# Swap by swap: an antibody against NifT

A methionine on a strand of NifT, a nitrogen fixation protein from Gammaproteobacteria, meets a phenylalanine, a leucine and a tyrosine from the starting antibody Fv. Lysines and arginines on the target surround it. Every structure and binding outcome here is a computed prediction, not a measurement.

Target sequence: MPNVMIRVKDDGGLLFYIAKKDQEDEIASVEKDTDSEWGGKVELTDGSSYYIDPISPRPSFPTTLRFKRAE

Starting antibody: VH: QVHLVQSGAEVKEPGSSVTVSCKASGGNFKNTVISWVRQAPGQGLEWMGGINLFLRATTSAQRFQGRVTFTADESTTTVYMDLSSLRSDDTAVYYCARIEYLPTASSPDDDTPLLVSWGQGTLVTVSS VL: EIVMTQSPATLSLSSGERATLSCRASRSDDGYLAWYQQKPGQAPRLLIYDVSILQTGFSARFAGSGSGTEFTLTISSLQSEDSAIYYCQQADIHAIYTFGQGTKVEIK

The predicted pose of the binder on its target:
């Protein structure tokens, strides 16, 4: 389960950074994306996917979270 | 390979402030996480806090909150630790260290943050 | 907060003896246990991480073990270059670190 750093871009989008790999990408979509709940399947702009058990309430960004690779 | 070079030793008066610099070379500076650890003479290691350049965020250990500030200059690949209201028990060697995320034994996708690359240390002496 | 407690404070042994260093965490969490070696006048060096993984550049005489709140560093045959202070350390994913107070290992 990688540690993933997430921060807000100037345009309001989210950057997704895996420090171990020095791999940075943008989040294209989040399955559950409301003020009360955030997470599930997270898709990156390169087409890859990761999963996190939904968090309630929505996290304050920037933060570090542990993800699973999507299957 | 990451290399960290710190500024030279300083002698300070009580009540003043000190800035210790830590120049990083190698690696991806814009996404670097730097921690600061100090060691008083004859004492153990004390984590002070640090700066996460990807998150653009700092963390300070509770005992230093209100006195320590961490900043960075991307153009010189340098991070700074500023400690204010100095007193004699702030006499210590101050280290910067770069955090790296190393794989665990159970899975290559699992990782742990570790203080891997260390600066040479900076002695700050606060006169009594 | 997690408090890391090391014992003994000083361990004086003859060359070739087995050294055993203990580290206890005040609670178990999802953090990771590491050991650092520090020689006089030098910065600490990462020795062992994830409880038992030996860092490149160290002899296989060093071994780490433990689980839960109790952890051990063992030096199987103490050499003169192993004289140092050893610190255990635990961290969480937010890079908040706690060090033990250290165990000094010396050759008598």
């Amino acid at each position: 389960m990688p540690n993933v750093m997430i921060r807000v871009k100037d345009d309001g989008g989210l950057l997704f950074y895996i420090a171990k790999k020095d791999q940075e990408d943008e989040i294209a979509s989040v399955e559950k994306d409301t003020d009360s709940e955030w997470g599930g399947k997270v898709e990156l702009t390169d087409g890859s996917s990761y999963y996190i058990d939904p968090i309630s309430p929505r996290p304050s960004f920037p933060t570090t979270l542990r993800f699973k690779r999507a299957e | 390979q990451v290399h960290l070079v710190q500024s030279g030793a300083e002698v300070k008066e009580p009540g003043s402030s000190v800035t210790v610099s830590c120049k990083a070379s190698g690696g991806n500076f814009k996404n670097t996480v730097i921690s600061w650890v100090r060691q008083a003479p004859g004492q153990g290691l004390e984590w002070m806090g640090g700066i996460n350049l990807f998150l653009r965020a700092t963390t300070s250990a509770q005992r230093f909150q209100g006195r320590v500030t961490f900043t960075a200059d991307e153009s010189t690949t340098t991070v700074y630790m500023d400690l204010s209201s100095l007193r004699s028990d702030d006499t210590a060697v101050y280290y910067c260290a770069r955090i790296e995320y190393l794989p665990t034994a159970s899975s290559p996708d699992d990782d742990t943050p570790l203080l891997v690359s260390w600066g040479q240390g900076t002695l700050v002496t606060v006169s009594s | 907060e997690i408090v890391m407690t090391q014992s003994p404070a000083t361990l004086s042994l003859s060359s070739g003896e087995r050294a055993t260093l203990s580290c206890r965490a005040s609670r178990s969490d999802d953090g990771y246990l590491a050991w650092y070696q520090q020689k006089p006048g030098q910065a600490p060096r990462l020795l062992i991480y994830d409880v038992s993984i030996l860092q490149t550049g160290f002899s296989a005489r060093f071994a780490g073990s433990g689980s839960g709140t109790e952890f051990t560093l063992t030096i199987s045959s103490l050499q003169s270059e192993d004289s140092a202070i050893y610190y255990c350390q635990q961290a969480d994913i937010h890079a908040i670190y706690t060090f033990g107070q250290g165990t000094k290992v010396e050759i008598k």

Numbering is sequential along each chain. Each step alters the current lead, the best design so far, and its swaps carry forward only if it takes the lead.

## Step 1: heavy-chain P103D + light-chain I93L

Pro103 grazes target Lys20, while Ile93 rests on target Asn3 and Thr64. What is the expected effect of these swaps on binding?

They are expected to enhance it, and this design takes the lead. Asp103 forms a salt bridge with Lys20, and Leu93 lies against target Arg66. Charge pairing may help, but neither swap is tested alone.

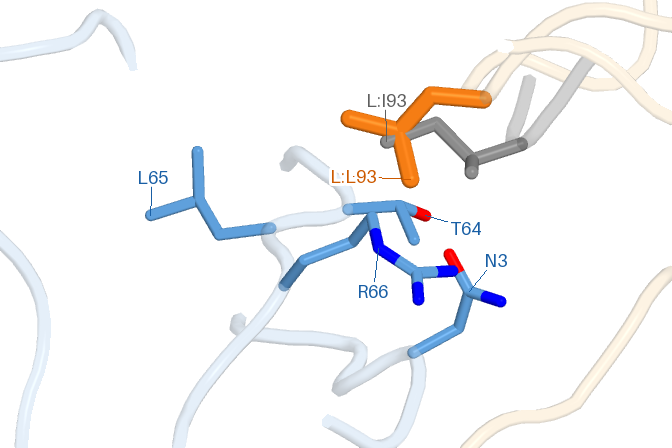
Light-chain I93L, with the old side chain gray, the new one orange, and target Asn3, Thr64, Leu65 and Arg66 blue. These views use one predicted model apiece and draw its polar contacts as dashes; only those that persist from model to model count as bonds in the text.

## Step 2: heavy-chain Y101L + T112N

Tyr101 sits against target Asn3, Met5, Ala19 and Lys20; Thr112 brushes Asn3. Would you agree that this variant should outbind the current lead?

Disagree: predicted binding is far worse. Neither new residue holds a steady contact, and the antibody shifts. Leucine probably cannot cover the surface that the ring spans.

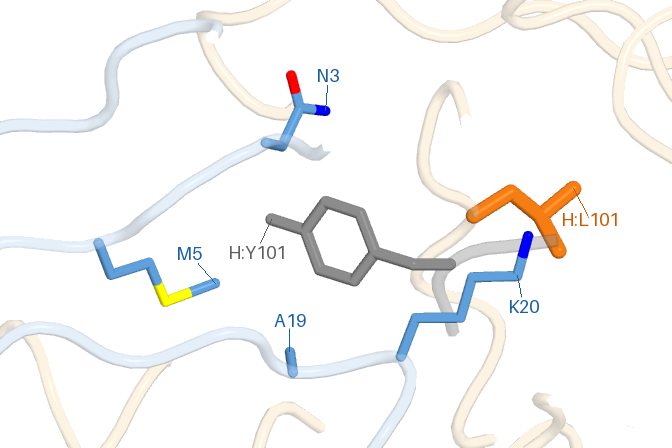
Heavy-chain Y101L with target Asn3, Met5, Ala19 and Lys20.

## Step 3: heavy-chain R56K + light-chain L93Y

Arg56 lies near the like-charged target Arg7, and Leu93 touches target Arg66. Do these swaps cost any binding?

Yes, modelled binding falls. Lys56 keeps the like-charge pairing, while Tyr93 touches target Thr64 and Arg66. Heavy-chain Asp111 loses a backbone hydrogen bond to target Asn3, which may contribute.

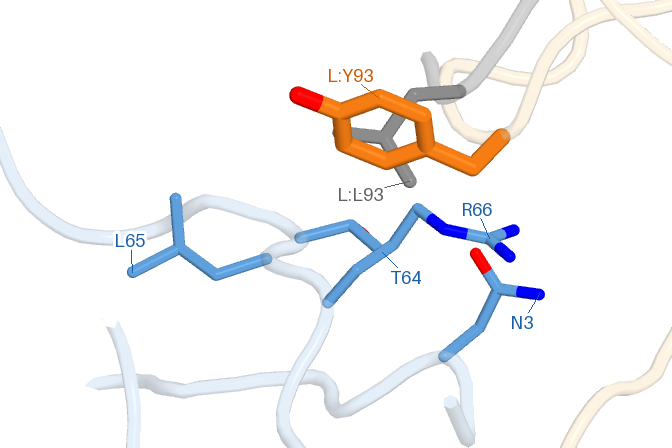
Light-chain L93Y with target Thr64 and Arg66.

## Step 4: heavy-chain L55I + D111T

Leu55 nestles against target Met5, Pro62 and Thr63. Asp111 touches target Pro2 and Lys20 and hydrogen-bonds to Asn3 and Arg66. Does binding get worse or better?

Far worse, the prediction says. Ile55 keeps leucine's partners and adds target Arg7, but Thr111 retains only Lys20. The lost hydrogen bonds are a plausible cause, though isoleucine may share the blame.

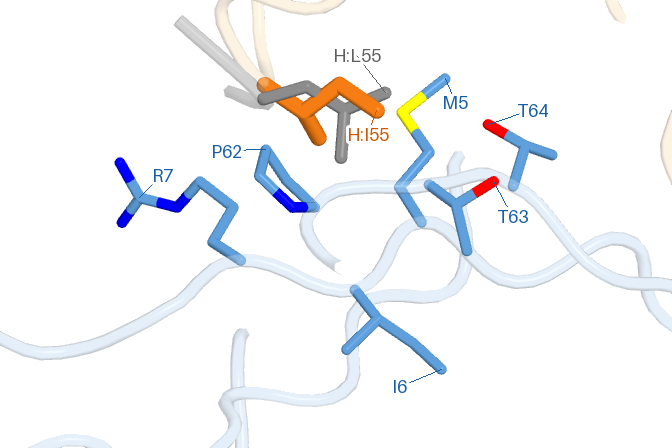
Heavy-chain L55I with target Met5, Arg7, Pro62 and Thr63.

## Step 5: heavy-chain D110S + light-chain L93I

Asp110 forms a salt bridge with target Arg66, which Leu93 also touches. Is the antibody likely to become stickier?

No, predicted binding is about unchanged. Ser110 only skims target Met1 and Arg66, while Ile93 meets target Asn3, Thr64 and Leu65. The bridge seems either dispensable or offset by the new packing.

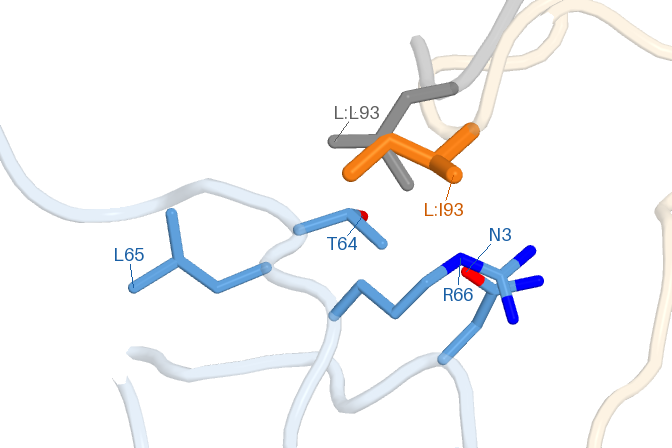
Light-chain L93I with target Asn3, Thr64, Leu65 and Arg66.

## Step 6: heavy-chain L55I + D110S

Leu55 contacts target Met5, Pro62 and Thr63, and Asp110 pairs with target Arg66. How is the thermodynamic favourability of binding affected?

It is computed to drop sharply. Ile55 keeps the same partners, and Ser110 hydrogen-bonds to the backbone of target Met1, so the contacts explain little. Since D110S is tolerated in step 5, suspicion falls on isoleucine, which branches closer to the backbone than leucine.

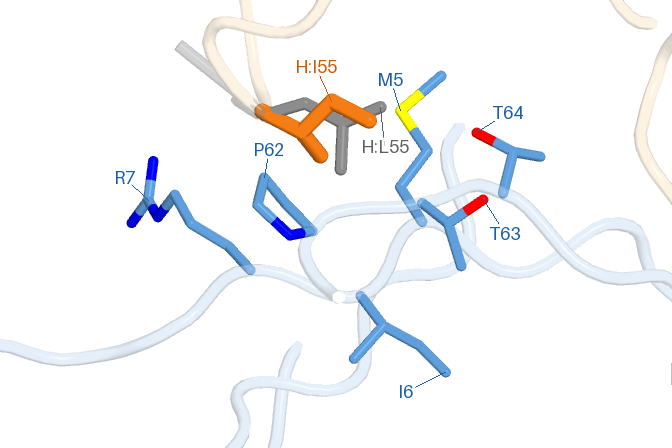
Heavy-chain L55I with target Met5, Pro62 and Thr63.

## Step 7: heavy-chain Y101R + light-chain L93G

Tyr101 covers target Asn3, Met5, Ala19 and Lys20; Leu93 leans on target Arg66. What effect on binding should we expect?

Binding is expected to diminish. Arg101 touches only Lys20, and Gly93 has no lasting contact. Both lose packing, and arginine's positive charge probably sits poorly beside a lysine.

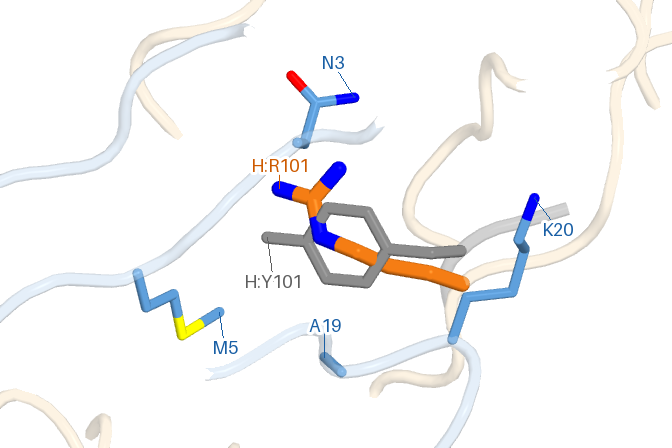
Heavy-chain Y101R with target Asn3, Met5, Ala19 and Lys20.

## Step 8: heavy-chain N28S + F54R + D109F + light-chain L93F

Phe54 lies among target Met5, Arg7, Leu15, Tyr17 and Glu24. Asn28 hydrogen-bonds to target Asp22, Asp109 contacts target Met1 and Arg69, and Leu93 meets target Arg66. Is it fair to call this variant a better binder?

No, it is predicted to bind far worse. Arg54 gains salt bridges to Asp22 and Glu24 but leaves Leu15 and brings positive charge near Arg7. Ser28 disengages, Phe109 keeps only Arg69, and Phe93 makes glancing contact. Losing the ring at 54 plausibly hurts, though four swaps blur the cause.

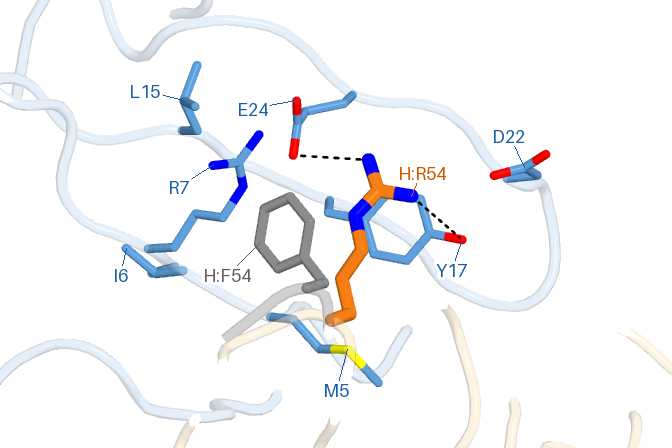
Heavy-chain F54R with target Met5, Arg7, Leu15, Tyr17, Asp22 and Glu24.

## Step 9: heavy-chain R56A + D109E

Arg56 neighbours target Arg7. Asp109 touches target Arg69 and bonds backbone to backbone with target Met1. Is there a price in binding?

Yes, a large predicted loss. Ala56 has no steady contact, Glu109 keeps only the Met1 bond, and heavy-chain Asp110 loses its bridge to target Arg66. Removing a like-charge pairing ought to help, so the size of the loss is hard to explain.

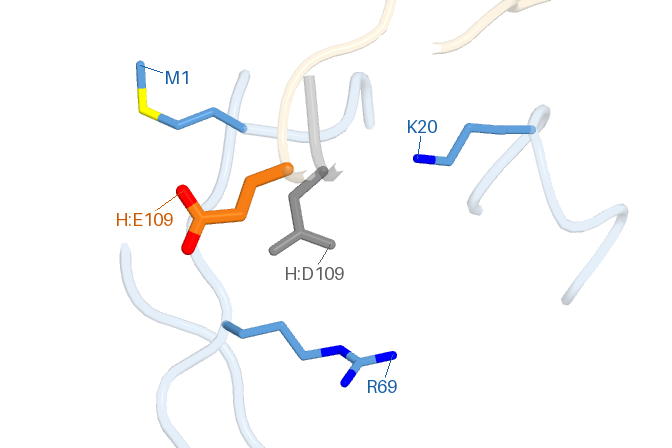
Heavy-chain D109E with target Met1, Lys20 and Arg69.

## Step 10: heavy-chain L53F + Y101F

Leu53 has no stable target contact, whereas Tyr101 touches target Asn3, Met5, Ala19 and Lys20. Will binding worsen or improve?

It is predicted to improve, and this becomes the current lead. Phe101 keeps all four partners, and Phe53 gains none. Heavy-chain Lys30 now reaches target Tyr17, and heavy-chain Asn31 hydrogen-bonds to the backbone of Ala19. The hydroxyl appears unnecessary, and either swap might help the nearby loop settle.

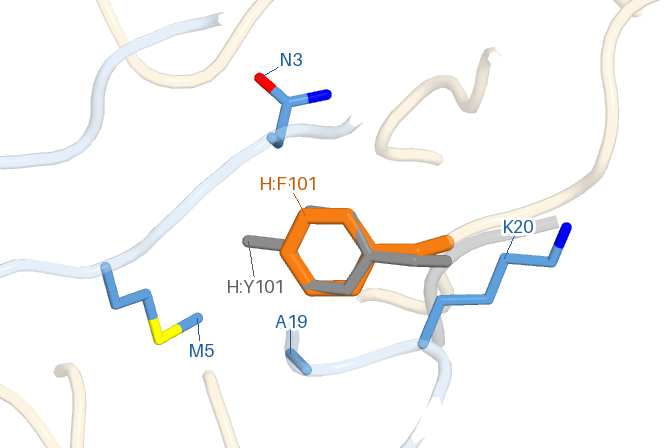
Heavy-chain Y101F with target Asn3, Met5, Ala19 and Lys20.

## Step 11: heavy-chain N52T + D103S + P108D + light-chain H94N

Asn52 touches target Met5, Asp103 and the Pro108 backbone engage target Lys20, and His94 rests on target Leu65. Should these swaps make the antibody stickier?

No, modelled binding stays about level. Thr52 keeps Met5, Ser103 hydrogen-bonds to Lys20, and Asp108 and Asn94 only graze the target. A hydrogen bond may be able to stand in for the salt bridge at 103.

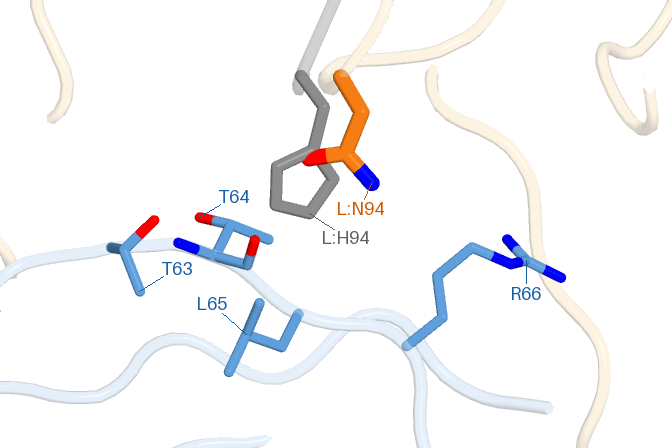
Light-chain H94N with target Thr63, Thr64 and Leu65.

## Step 12: heavy-chain N31S + light-chain L33F + L93N + H94N

In the current lead, Asn31 contacts target Tyr17 and Ala19, Leu93 touches target Thr64, and His94 touches target Leu65. Leu33 has no steady partner on NifT. Does binding become more or less favourable?

Its computed favourability goes up, and all four swaps carry forward. Asn93 and Asn94 both hydrogen-bond to the Thr64 backbone; Asn93 also touches target Arg66, and Asn94 bonds to target Thr63. Ser31 keeps both partners but loses a hydrogen bond, and Phe33 stays out of contact. Amides suit a strand's exposed backbone, which may explain the gain, although no swap is isolated.

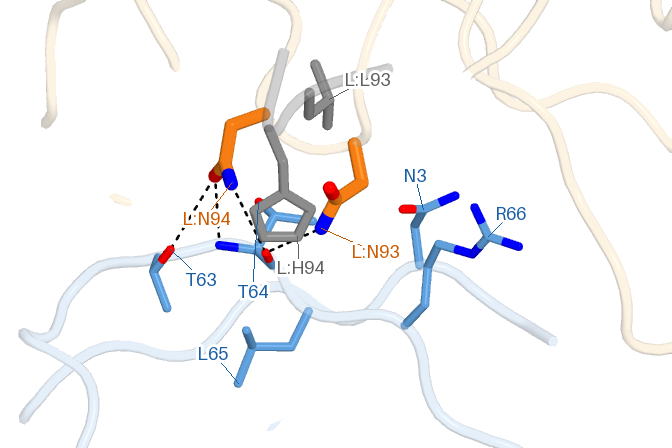
Light-chain L93N + H94N with target Thr63, Thr64 and Arg66.

## Step 13: heavy-chain L55Y + light-chain Y32W

Leu55 fits against target Met5, Ile6, Pro62 and Thr63, while Tyr32 hydrogen-bonds to target Asn3 and Arg66. Do the larger side chains cost anything?

Yes, predicted binding drops steeply. Tyr55 trades Ile6 and Thr63 for target Arg7, and Trp32 touches Arg66 without either hydrogen bond. Crowding at 55 and the lost bonds could both matter.

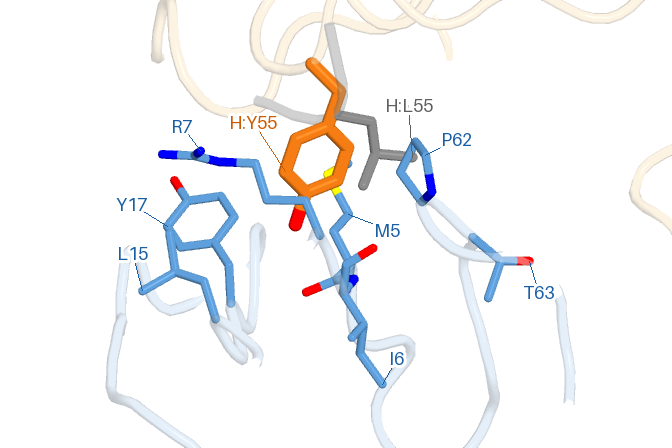
Heavy-chain L55Y with target Met5, Ile6, Arg7, Pro62 and Thr63.

## Step 14: heavy-chain D103E + D110A

Asp103 bridges to target Lys20, and Asp110 hydrogen-bonds to target Met1 and Lys20. Is the result better or worse binding?

Most likely neither, according to the prediction. Glu103 lies against Lys20 without a salt bridge, and Ala110 scarcely reaches Met1. Neither aspartate appears essential.

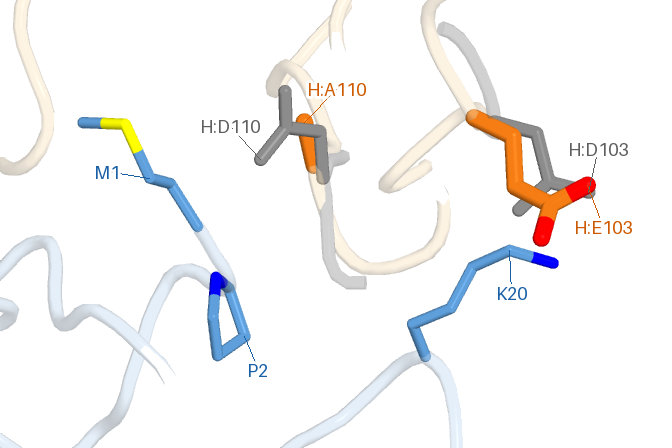
Heavy-chain D103E + D110A with target Met1, Pro2 and Lys20.

## Step 15: heavy-chain K30H + L55M + F101E + light-chain N94S

Lys30 forms a salt bridge with target Glu24, Leu55 and Phe101 pack around target Met5, and Asn94 bonds to target Thr63 and Thr64. Is a stickier antibody likely?

No, it is predicted to be much less sticky. His30 has a hydrogen bond in place of the bridge, Met55 loses target Ile6, Glu101 merely brushes target Asn3, and Ser94 lets go. Exchanging a well-packed ring for a charge is a likely contributor among several.

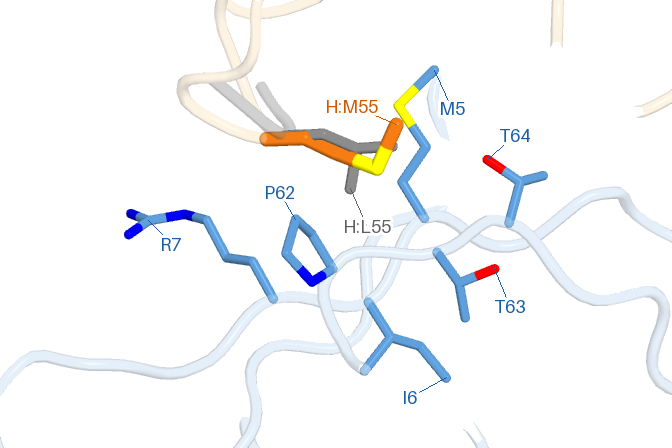
Heavy-chain L55M with target Met5, Ile6, Pro62 and Thr63.

## Step 16: heavy-chain L55Y + D109W

Leu55 touches target Met5, Ile6, Pro62 and Thr63, and Asp109 now pairs with target Lys21. What happens to the favourability of binding?

It falls a long way in the model. Tyr55 loses Ile6 but hydrogen-bonds to target Thr63 and Thr64. Trp109 gives up the salt bridge and spreads over target Pro2, Lys21 and Arg69. Both designs carrying L55Y fare badly, suggesting that added contacts cannot make up for a poor fit there.

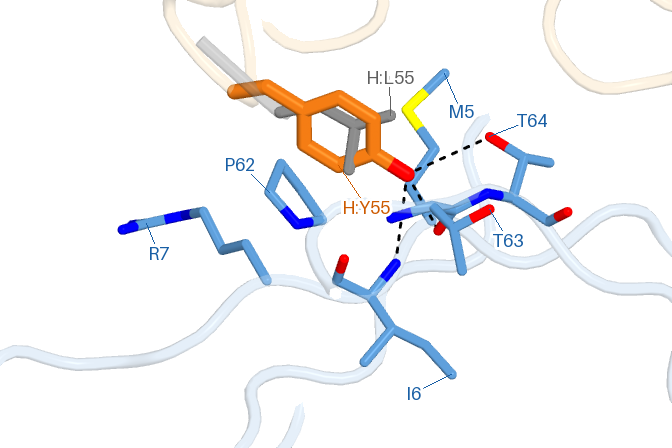
Heavy-chain L55Y with target Met5, Ile6, Thr63 and Thr64.

## Step 17: heavy-chain S31V + D110S

Ser31 sits against target Tyr17 and Ala19; Asp110 bonds to target Met1 and Lys20. How is binding expected to respond?

It is expected to diminish greatly. Ser110 keeps the Met1 bond, but Val31 loses Ala19, and heavy-chain Asn28 and Lys30 also shed contacts. Because position 110 tolerates change in steps 5 and 14, the likelier cause is branched valine disturbing its loop.

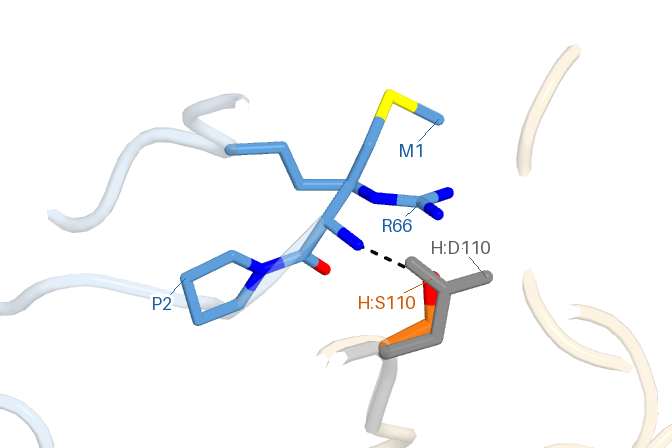
Heavy-chain D110S with target Met1, Pro2 and Arg66.

## Step 18: heavy-chain F101L + D111M

Phe101 spans target Asn3, Met5, Ala19 and Lys20, while Asp111 hydrogen-bonds to both the side chain and backbone of Asn3. Would you agree that these swaps improve binding?

Disagree: modelled binding is far weaker. Leu101 reaches only Ala19 and Lys20, and Met111 bonds to Asn3 only through its own backbone. Both swaps probably loosen the hold around Asn3.

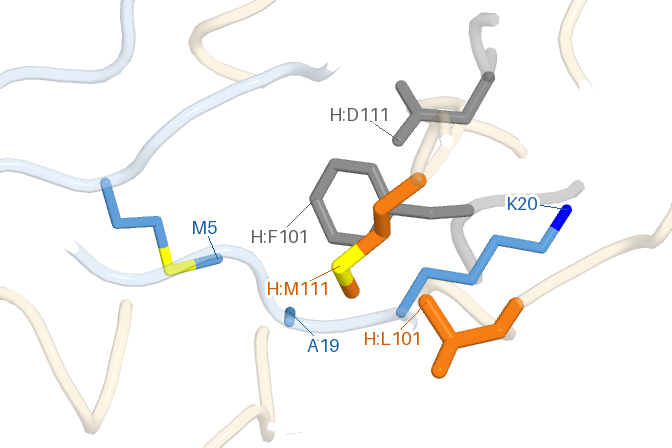
Heavy-chain F101L + D111M with target Met5, Ala19 and Lys20, the old antibody laid onto the new pose.

## What NifT wants from a binder

The best design comes from step 12 and is predicted to bind far better than the start. It carries heavy-chain N31S + L53F + Y101F + P103D and light-chain L33F + I93N + H94N.

Final antibody: VH: QVHLVQSGAEVKEPGSSVTVSCKASGGNFKSTVISWVRQAPGQGLEWMGGINFFLRATTSAQRFQGRVTFTADESTTTVYMDLSSLRSDDTAVYYCARIEFLDTASSPDDDTPLLVSWGQGTLVTVSS VL: EIVMTQSPATLSLSSGERATLSCRASRSDDGYFAWYQQKPGQAPRLLIYDVSILQTGFSARFAGSGSGTEFTLTISSLQSEDSAIYYCQQADNNAIYTFGQGTKVEIK

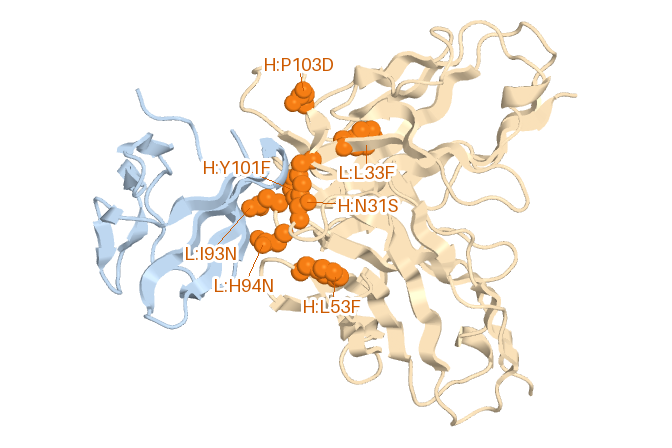
The final complex, with the target pale blue, the antibody pale orange, and side chains that differ from the start as orange spheres.

Because swaps always come in groups, preferences at single positions are inferences. The predictions favour a hydrophobic core around target Met5, built from heavy-chain Phe54, Leu55 and an aromatic ring at 101.

Around that core they favour short polar side chains: heavy-chain Asp111 for target Asn3, serine or asparagine at heavy-chain 31 beside target Ala19, and a polar or acidic residue at heavy-chain 103 for target Lys20. The favoured light chain offers Tyr32 to target Asn3 and Arg66, and asparagines at 93 and 94 to the strand bearing target Thr63 and Thr64. Heavy-chain 110 appears more forgiving.

In the heavy chain, the predictions argue against losing the ring at 54 or 101, replacing Asp111, putting valine at 31, or exchanging Leu55 for isoleucine, methionine or tyrosine. Every design that alters heavy-chain Arg56 or Asp109 also has weaker predicted binding, so both call for caution.